Tuning a minibinder against an AraC/XylS-type domain

The site to be covered is a largely helical surface where leucine, isoleucine and valine lie among serines and positively charged side chains. A binder has to shield the greasy patches from water without leaving the polar groups between them buried and unpartnered. The target is an HTH araC/xylS-type domain-containing protein from Enterobacterales, possibly just one domain of it, and the binder is a 74-residue, three-helix miniprotein. Every structure here is a prediction, and each verdict on binding is computed from those structures rather than measured.

Target sequence: MHDDVINGVLDWVEENINMPISQADVVKKSGYSQRYFQDIFLGKTKLSIAKYILARKLSLSSVLLRLTNLSVFEISTIYSFHSQ

Starting binder: QNEEEFKEILHAMKNPEIKKAVTDKLKELAAEEVEKNRELIKSMGFSDDEIKELVEVVKEYVALDVDKLVAQVN

Backbone model:
């Protein structure tokens, strides 16, 4: 049962990561007490809720923003095997 | 226009060597972004050691996020 709850919370975070979500919002979504959920979240993810949210925001912003700003030429330069 | 180019880039990354090269570049840029925001992240309660760990966590998520995007393009 814990895995289903955690996976549901992780899915919700993913769907809402572009919004100002807090640790309290995540705990509320779980339906558990703050202390209990923080413990099982850390055990499952190896990250605190706060660190998880920050890491997800930083990774997704870096991937989506930076990847859309790369050009075919820059990709070819990075990977010389198929240069223009 | 930009959406079409984005999809072409994702298609190119079906090649594992291109995917690795682009992913490694994105990891470098993500580390730079964390450093650029170091003072803000510290104001949120993170120590310098925790920021160092955060960089490595973010790099791992970059690889996973790229994999997910590439898998979804076809």

Each round makes two mutations in the binder and compares the result with the working design, the best one so far. Paired mutations share an outcome, so their separate effects can only be inferred.

Round 1. L10->R changes a helix 1 residue that only grazes the target's L67, and K25->I changes a helix 2 residue that lies against the target's I78. Predicted binding is weaker, and the starting binder remains the working design. The variant has no reliably modelled position on the target, so its contacts cannot be read. Arginine may be unwelcome beside a leucine, or branched isoleucine may lack the reach of lysine's long hydrocarbon stem.

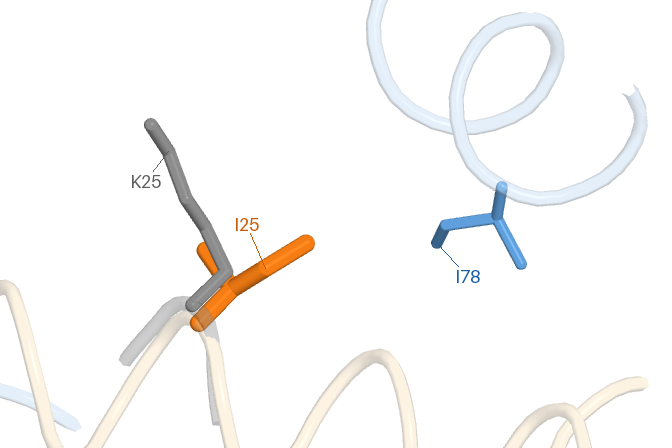
K25->I beside the target's I78, with the old side chain in gray, the new one in orange and the target in blue. In every panel, a dashed line is a polar contact in that particular model; the description keeps to bonds found in a majority of the models.

Round 2. F46->L alters a loop residue resting on the target's K51 and L54, while E53->Y, in helix 3, replaces a salt-bridge partner of that same K51. The pair weakens predicted binding and is dropped. No dependable arrangement of the complex emerges. Leucine offers less surface than phenylalanine and tyrosine has no negative charge, so the target's lysine plausibly loses both cover and a counter-charge.

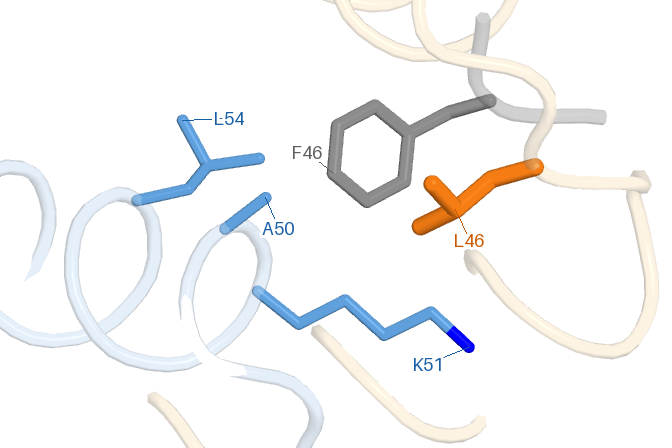
F46->L with the target's A50, K51 and L54.

Round 3. E5->I is in helix 1, at the fringe of the target's L70, S71 and V72. Y61->M is in helix 3, where the tyrosine spans the target's L47, Y52, A55 and R56 and makes a backbone hydrogen bond to its S59. Predicted binding is essentially unchanged, and the working design stays. I5 finds no lasting partner, while M61 keeps all the tyrosine's contacts except L47. The binder's L26 also gains a backbone hydrogen bond to the target's S62. A long, nonpolar side chain can apparently do most of the ring's job.

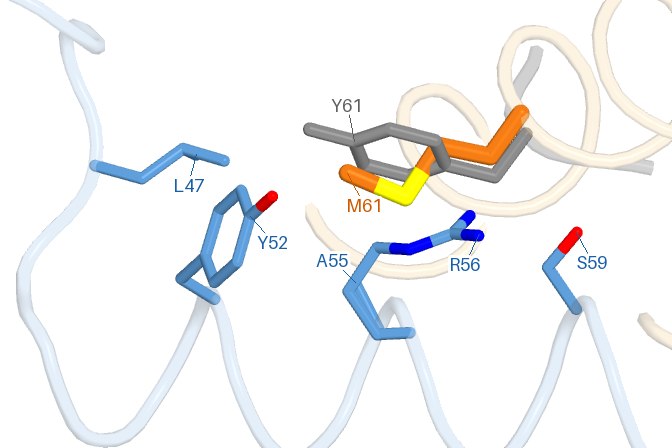
Y61->M among the target's L47, Y52, A55, R56 and S59.

Round 4. V58->I enlarges a helix 3 residue seated on the target's A55, L58 and S59, and Y61->E replaces the broad tyrosine one turn along. This time predicted binding is much weaker, and neither mutation is kept. The binder cannot be placed with confidence. Although the target's R56 is nearby, glutamate would put a charge on a mostly nonpolar patch, and isoleucine's extra carbon may add crowding.

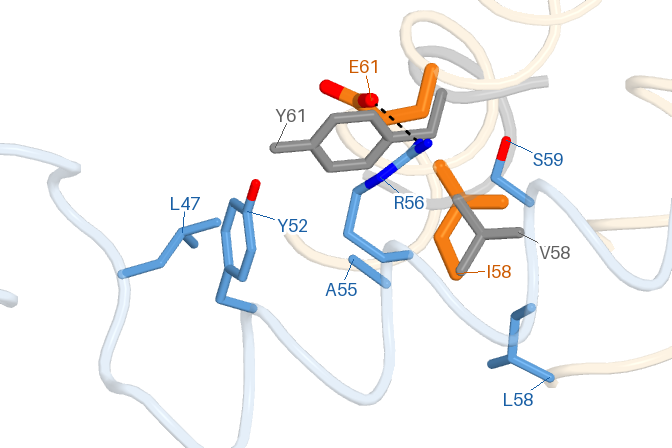
Y61->E and V58->I with the target's L47, Y52, A55, R56, L58 and S59.

Round 5. F6->S removes a helix 1 ring that lies on the target's L67 and T68. D65->E lengthens a helix 3 acid that forms a salt bridge with the target's R56, hydrogen-bonds to its S59 and touches its L60. The variant is set aside, with far weaker predicted binding. Its placement is too uncertain to show contacts. Serine cannot supply the ring's nonpolar surface, and glutamate may overshoot partners that aspartate reaches neatly.

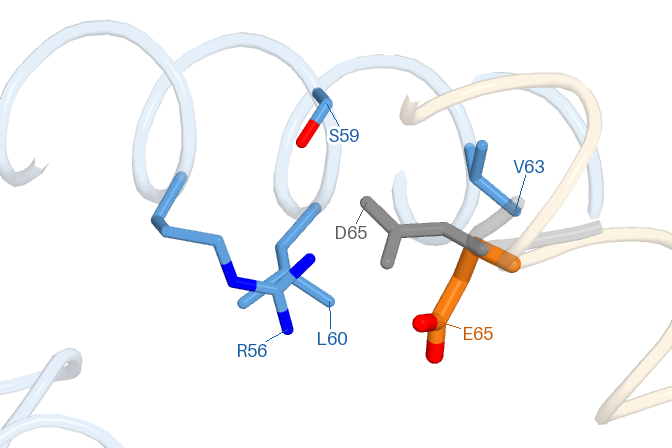
D65->E near the target's R56, S59, L60 and V63.

Round 6. L26->E puts an acid in helix 2 where leucine leans on the target's R66, and V58->W puts tryptophan over the target's A55, L58 and S59. Predicted binding becomes much weaker, so the working design stands. Again there is no trustworthy model of the complex. Tryptophan is probably too large for the valine's space, and the arginine may be serving L26 as a hydrocarbon surface, which glutamate would suit poorly.

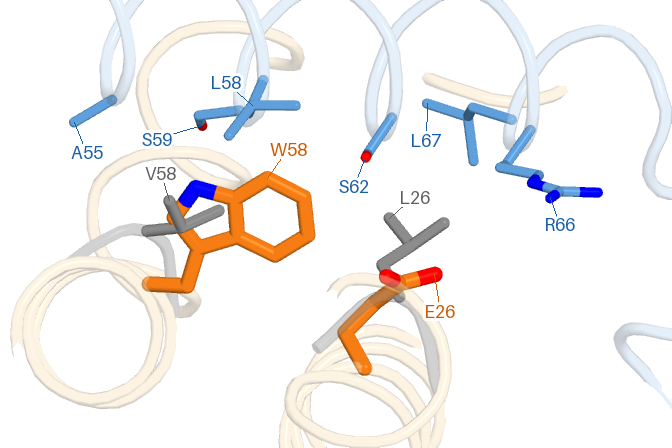
V58->W and L26->E, laid onto the earlier design's pose, with the target's A55, L58, S59, S62, R66 and L67.

Round 7. M13->W, in helix 1, replaces a contact with the target's L67, and I41->N, in helix 2, replaces one with the target's L54. Together they give far weaker predicted binding and are discarded. The prediction settles on no clear docking. Each mutation could disturb a leucine contact, one through rigid bulk and the other by introducing a polar amide.

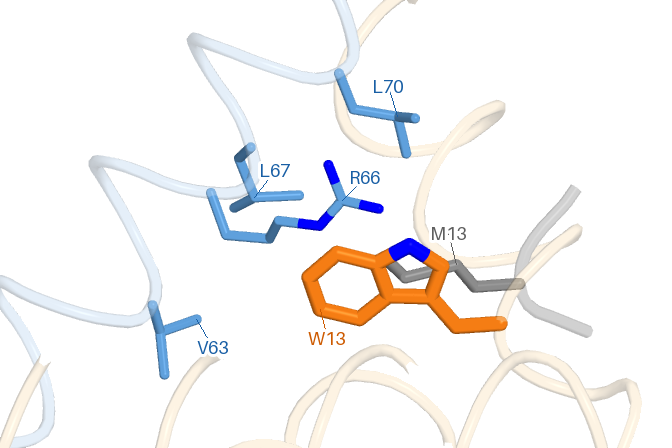
M13->W with the target's V63, R66, L67 and L70.

Round 8. F6->E swaps the ring on the target's L67 and T68 for an acid. V62->F enlarges a helix 3 residue that touches the target's S59 and V63 and has a backbone hydrogen bond to that serine. Much weaker predicted binding leaves the working design as it was. The variant's position is unresolved. A charge would cover leucine badly, and a ring at 62 may push apart helices that approach closely enough for backbone bonding.

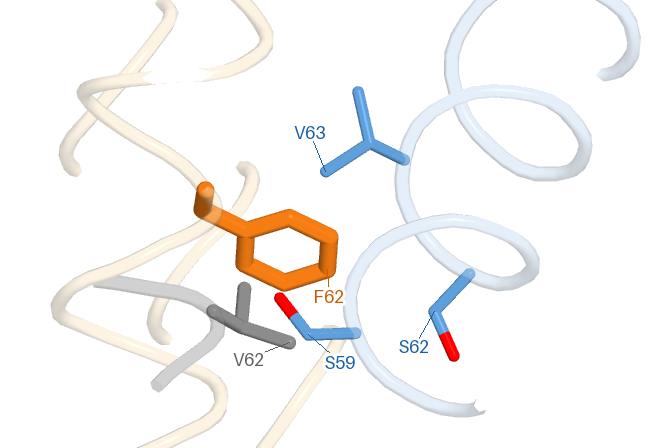
V62->F against the target's S59, S62 and V63.

Round 9. E50->D and K68->F both change helix 3 residues that have no consistent contact with the target. Predicted binding is stronger, and the variant becomes the working design. D50 now lies against the target's K51 and forms a salt bridge with it, whereas F68 finds no regular partner. Elsewhere the binder's A21, D24 and F46 pick up the target's Y79, H82 and A50, respectively, and the binder's I9 leaves the target's L67. The new salt bridge is an attractive explanation, though the mutations are not tested apart.

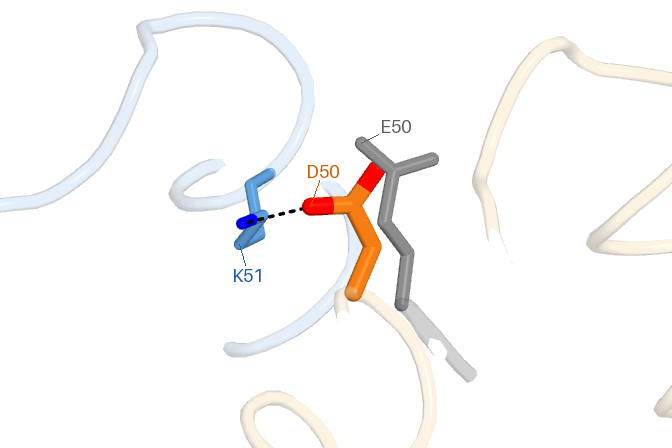
E50->D beside the target's K51.

Round 10. Q1->L changes the binder's first residue, which brushes the target's T68, N69 and L70, and D65->E again lengthens the partner of the target's R56 and S59. Predicted binding is far weaker, and both are rejected. No reliable complex is available to inspect. Since D65->E has now fared badly with different companions, side-chain length probably matters here even when the charge is preserved.

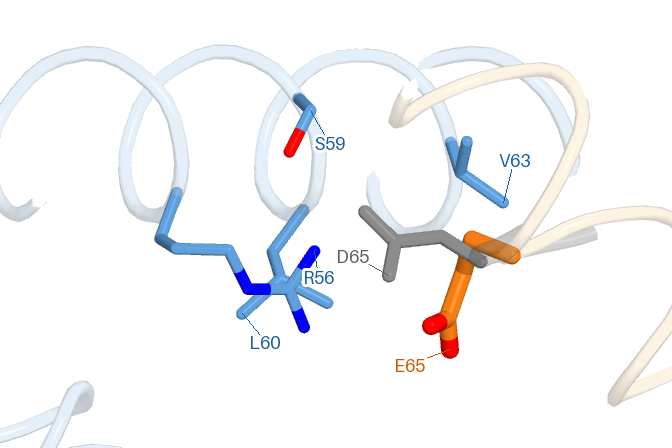
D65->E with the target's R56, S59, L60 and V63.

Round 11. Q1->V alters the same lightly engaged terminus, and L26->E replaces a leucine that now touches the target's R66 and L67. The result is much weaker predicted binding, and the working design is retained. V1 rests on the target's T68, while E26 stays against R66 without a salt bridge and loses L67. The binder's A21, D24 and K25 also let go of the target's Y79, H82 and I78. Losing the nonpolar leucine may loosen this whole stretch of helix 2, which would also fit round 6.

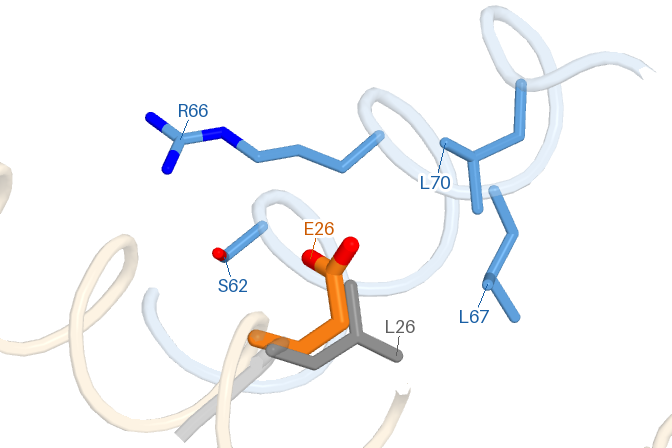
L26->E near the target's S62, R66, L67 and L70.

Round 12. I9->V trims a helix 1 residue touching the target's S71 and I75, and F68->K restores the original lysine at a position clear of the target. Predicted binding comes out stronger, and both mutations enter the working design. V9 keeps I75 but not S71, and K68 has no stable contact. The contacts do not explain the gain, although lysine may suit an exposed position better. The improved design evidently does not need F68.

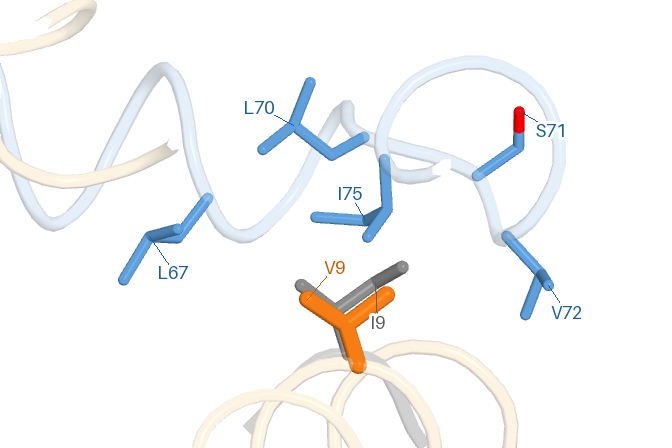
I9->V with the target's L67, L70, S71, V72 and I75.

Round 13. Q1->L replaces a glutamine that now touches the target's T68 and N69 and hydrogen-bonds to the backbone of its N69 and L70. Y61->S shrinks the residue covering the target's Y52, A55 and R56. With predicted binding far weaker, neither is carried forward. L1 touches only T68, and S61 keeps just the backbone hydrogen bond to the target's S59. Given that methionine was tolerated at 61, the loss of nonpolar bulk is a likely cause, though the terminal hydrogen bonds vanish too.

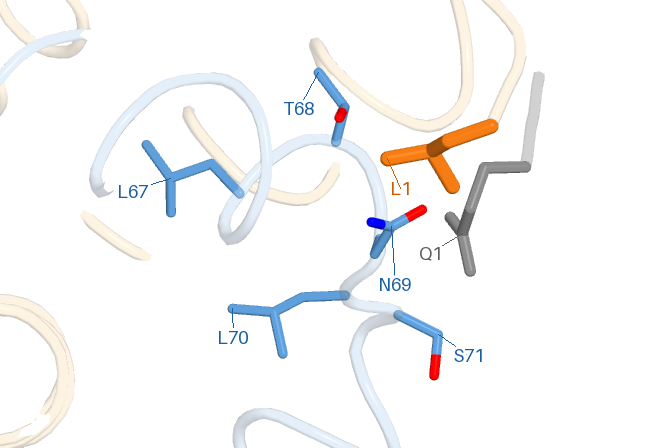
Q1->L beside the target's L67, T68, N69, L70 and S71.

Round 14. Q1->S shortens that hydrogen-bonding glutamine, and K20->E reverses a helix 2 charge at the edge of the target's H82. The pair strengthens predicted binding and is adopted into the working design. S1 makes no persistent contact, E20 settles against H82, and the binder's Y61 regains the target's L47. An acid may be a better neighbour for histidine than lysine is. The glutamine's hydrogen bonds appear dispensable, which points further toward Y61->S as the trouble in round 13.

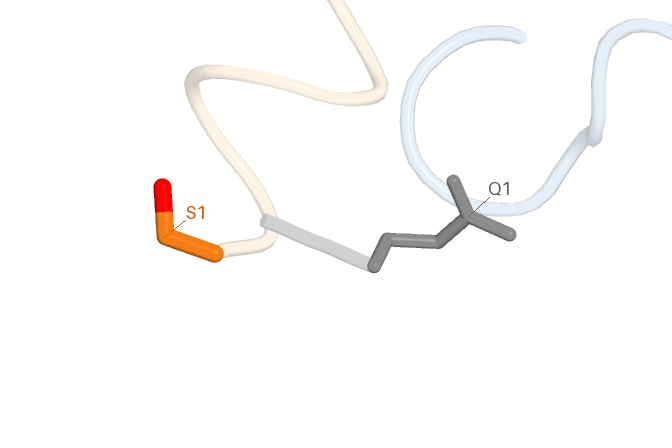
Q1->S, with the old binder laid onto the new pose and no target residue near enough to draw.

Round 15. L29->M changes a helix 2 contact with the target's R66, and V58->F places a ring where valine meets the target's A55, L58 and S59. Predicted binding turns much weaker, so the mutations are not kept. M29 still touches R66, but F58 trades A55 for the target's S62. The binder's L26, L54 and V62 lose the target's L67, L58 and S59, respectively. The binder's D65 gains a hydrogen bond to the target's L60 backbone, and its K68 pairs with the target's E14 while nearing the like-charged R56. The ring seems to shift helix 3 out of its seat.

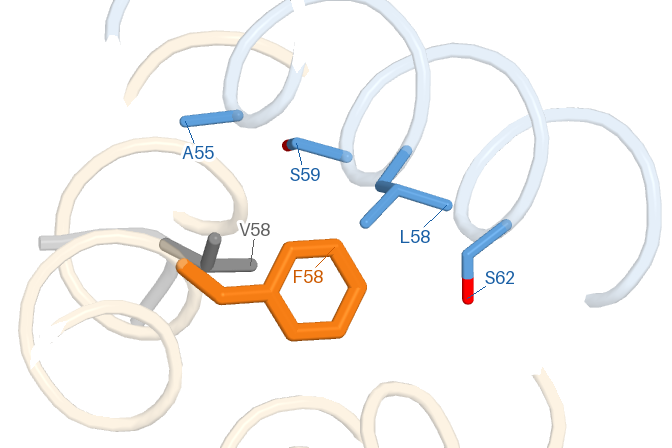
V58->F with the target's A55, L58, S59 and S62.

Round 16. F6->Y adds a hydroxyl to the ring on the target's L67 and T68, and V58->F again replaces the valine over the target's A55, L58 and S59. Predicted binding is weaker, and the working design is unchanged. Y6 preserves the phenylalanine's contacts. Helix 3 rearranges much as in round 15, and the binder's L54 additionally loses the target's L54. The same shift with a different companion mutation suggests that F58 causes it.

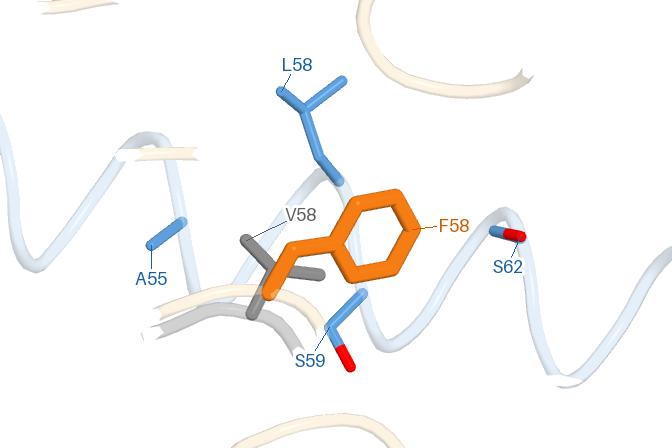
V58->F among the target's A55, L58, S59 and S62.

The best design overall comes from round 14 and differs from the start by Q1->S, I9->V, K20->E and E50->D. Its predicted binding is far stronger than the starting binder's, and its interface is modelled with confidence.

Final binder: SNEEEFKEVLHAMKNPEIKEAVTDKLKELAAEEVEKNRELIKSMGFSDDDIKELVEVVKEYVALDVDKLVAQVN

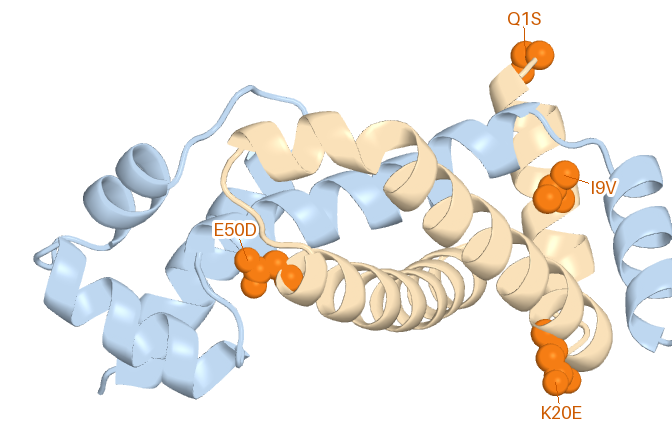
The whole final complex, with the target in pale blue, the binder in pale orange and side chains that differ from the start as orange spheres.

For this target, the predictions favor a closely fitted nonpolar core on the binder's helix 3. Leucine at 54 and small valines at 58 and 62 cover the target from L54 to V63, and position 61 suits a large, mostly nonpolar residue such as tyrosine or methionine. Around this core, the binder's F6, M13 and L26 cover the target's L67, its V9 meets the target's I75, and its I41 and F46 shield the target's L54.

The favored designs pair the target's positive charges with well-placed acids: the binder's D50 and E53 with K51, its E33 with R66, and its short D65 with R56. The binder's E17, E20 and D24 also engage the target's Y79 and H82. Although each was tested only alongside another mutation, the predictions argue against extra bulk at binder positions 13, 58 and 62, serine or glutamate at 6 and 61, and glutamate at 26 or 65. The predicted gains all come from changes at the rim of the interface that leave the core residues in place.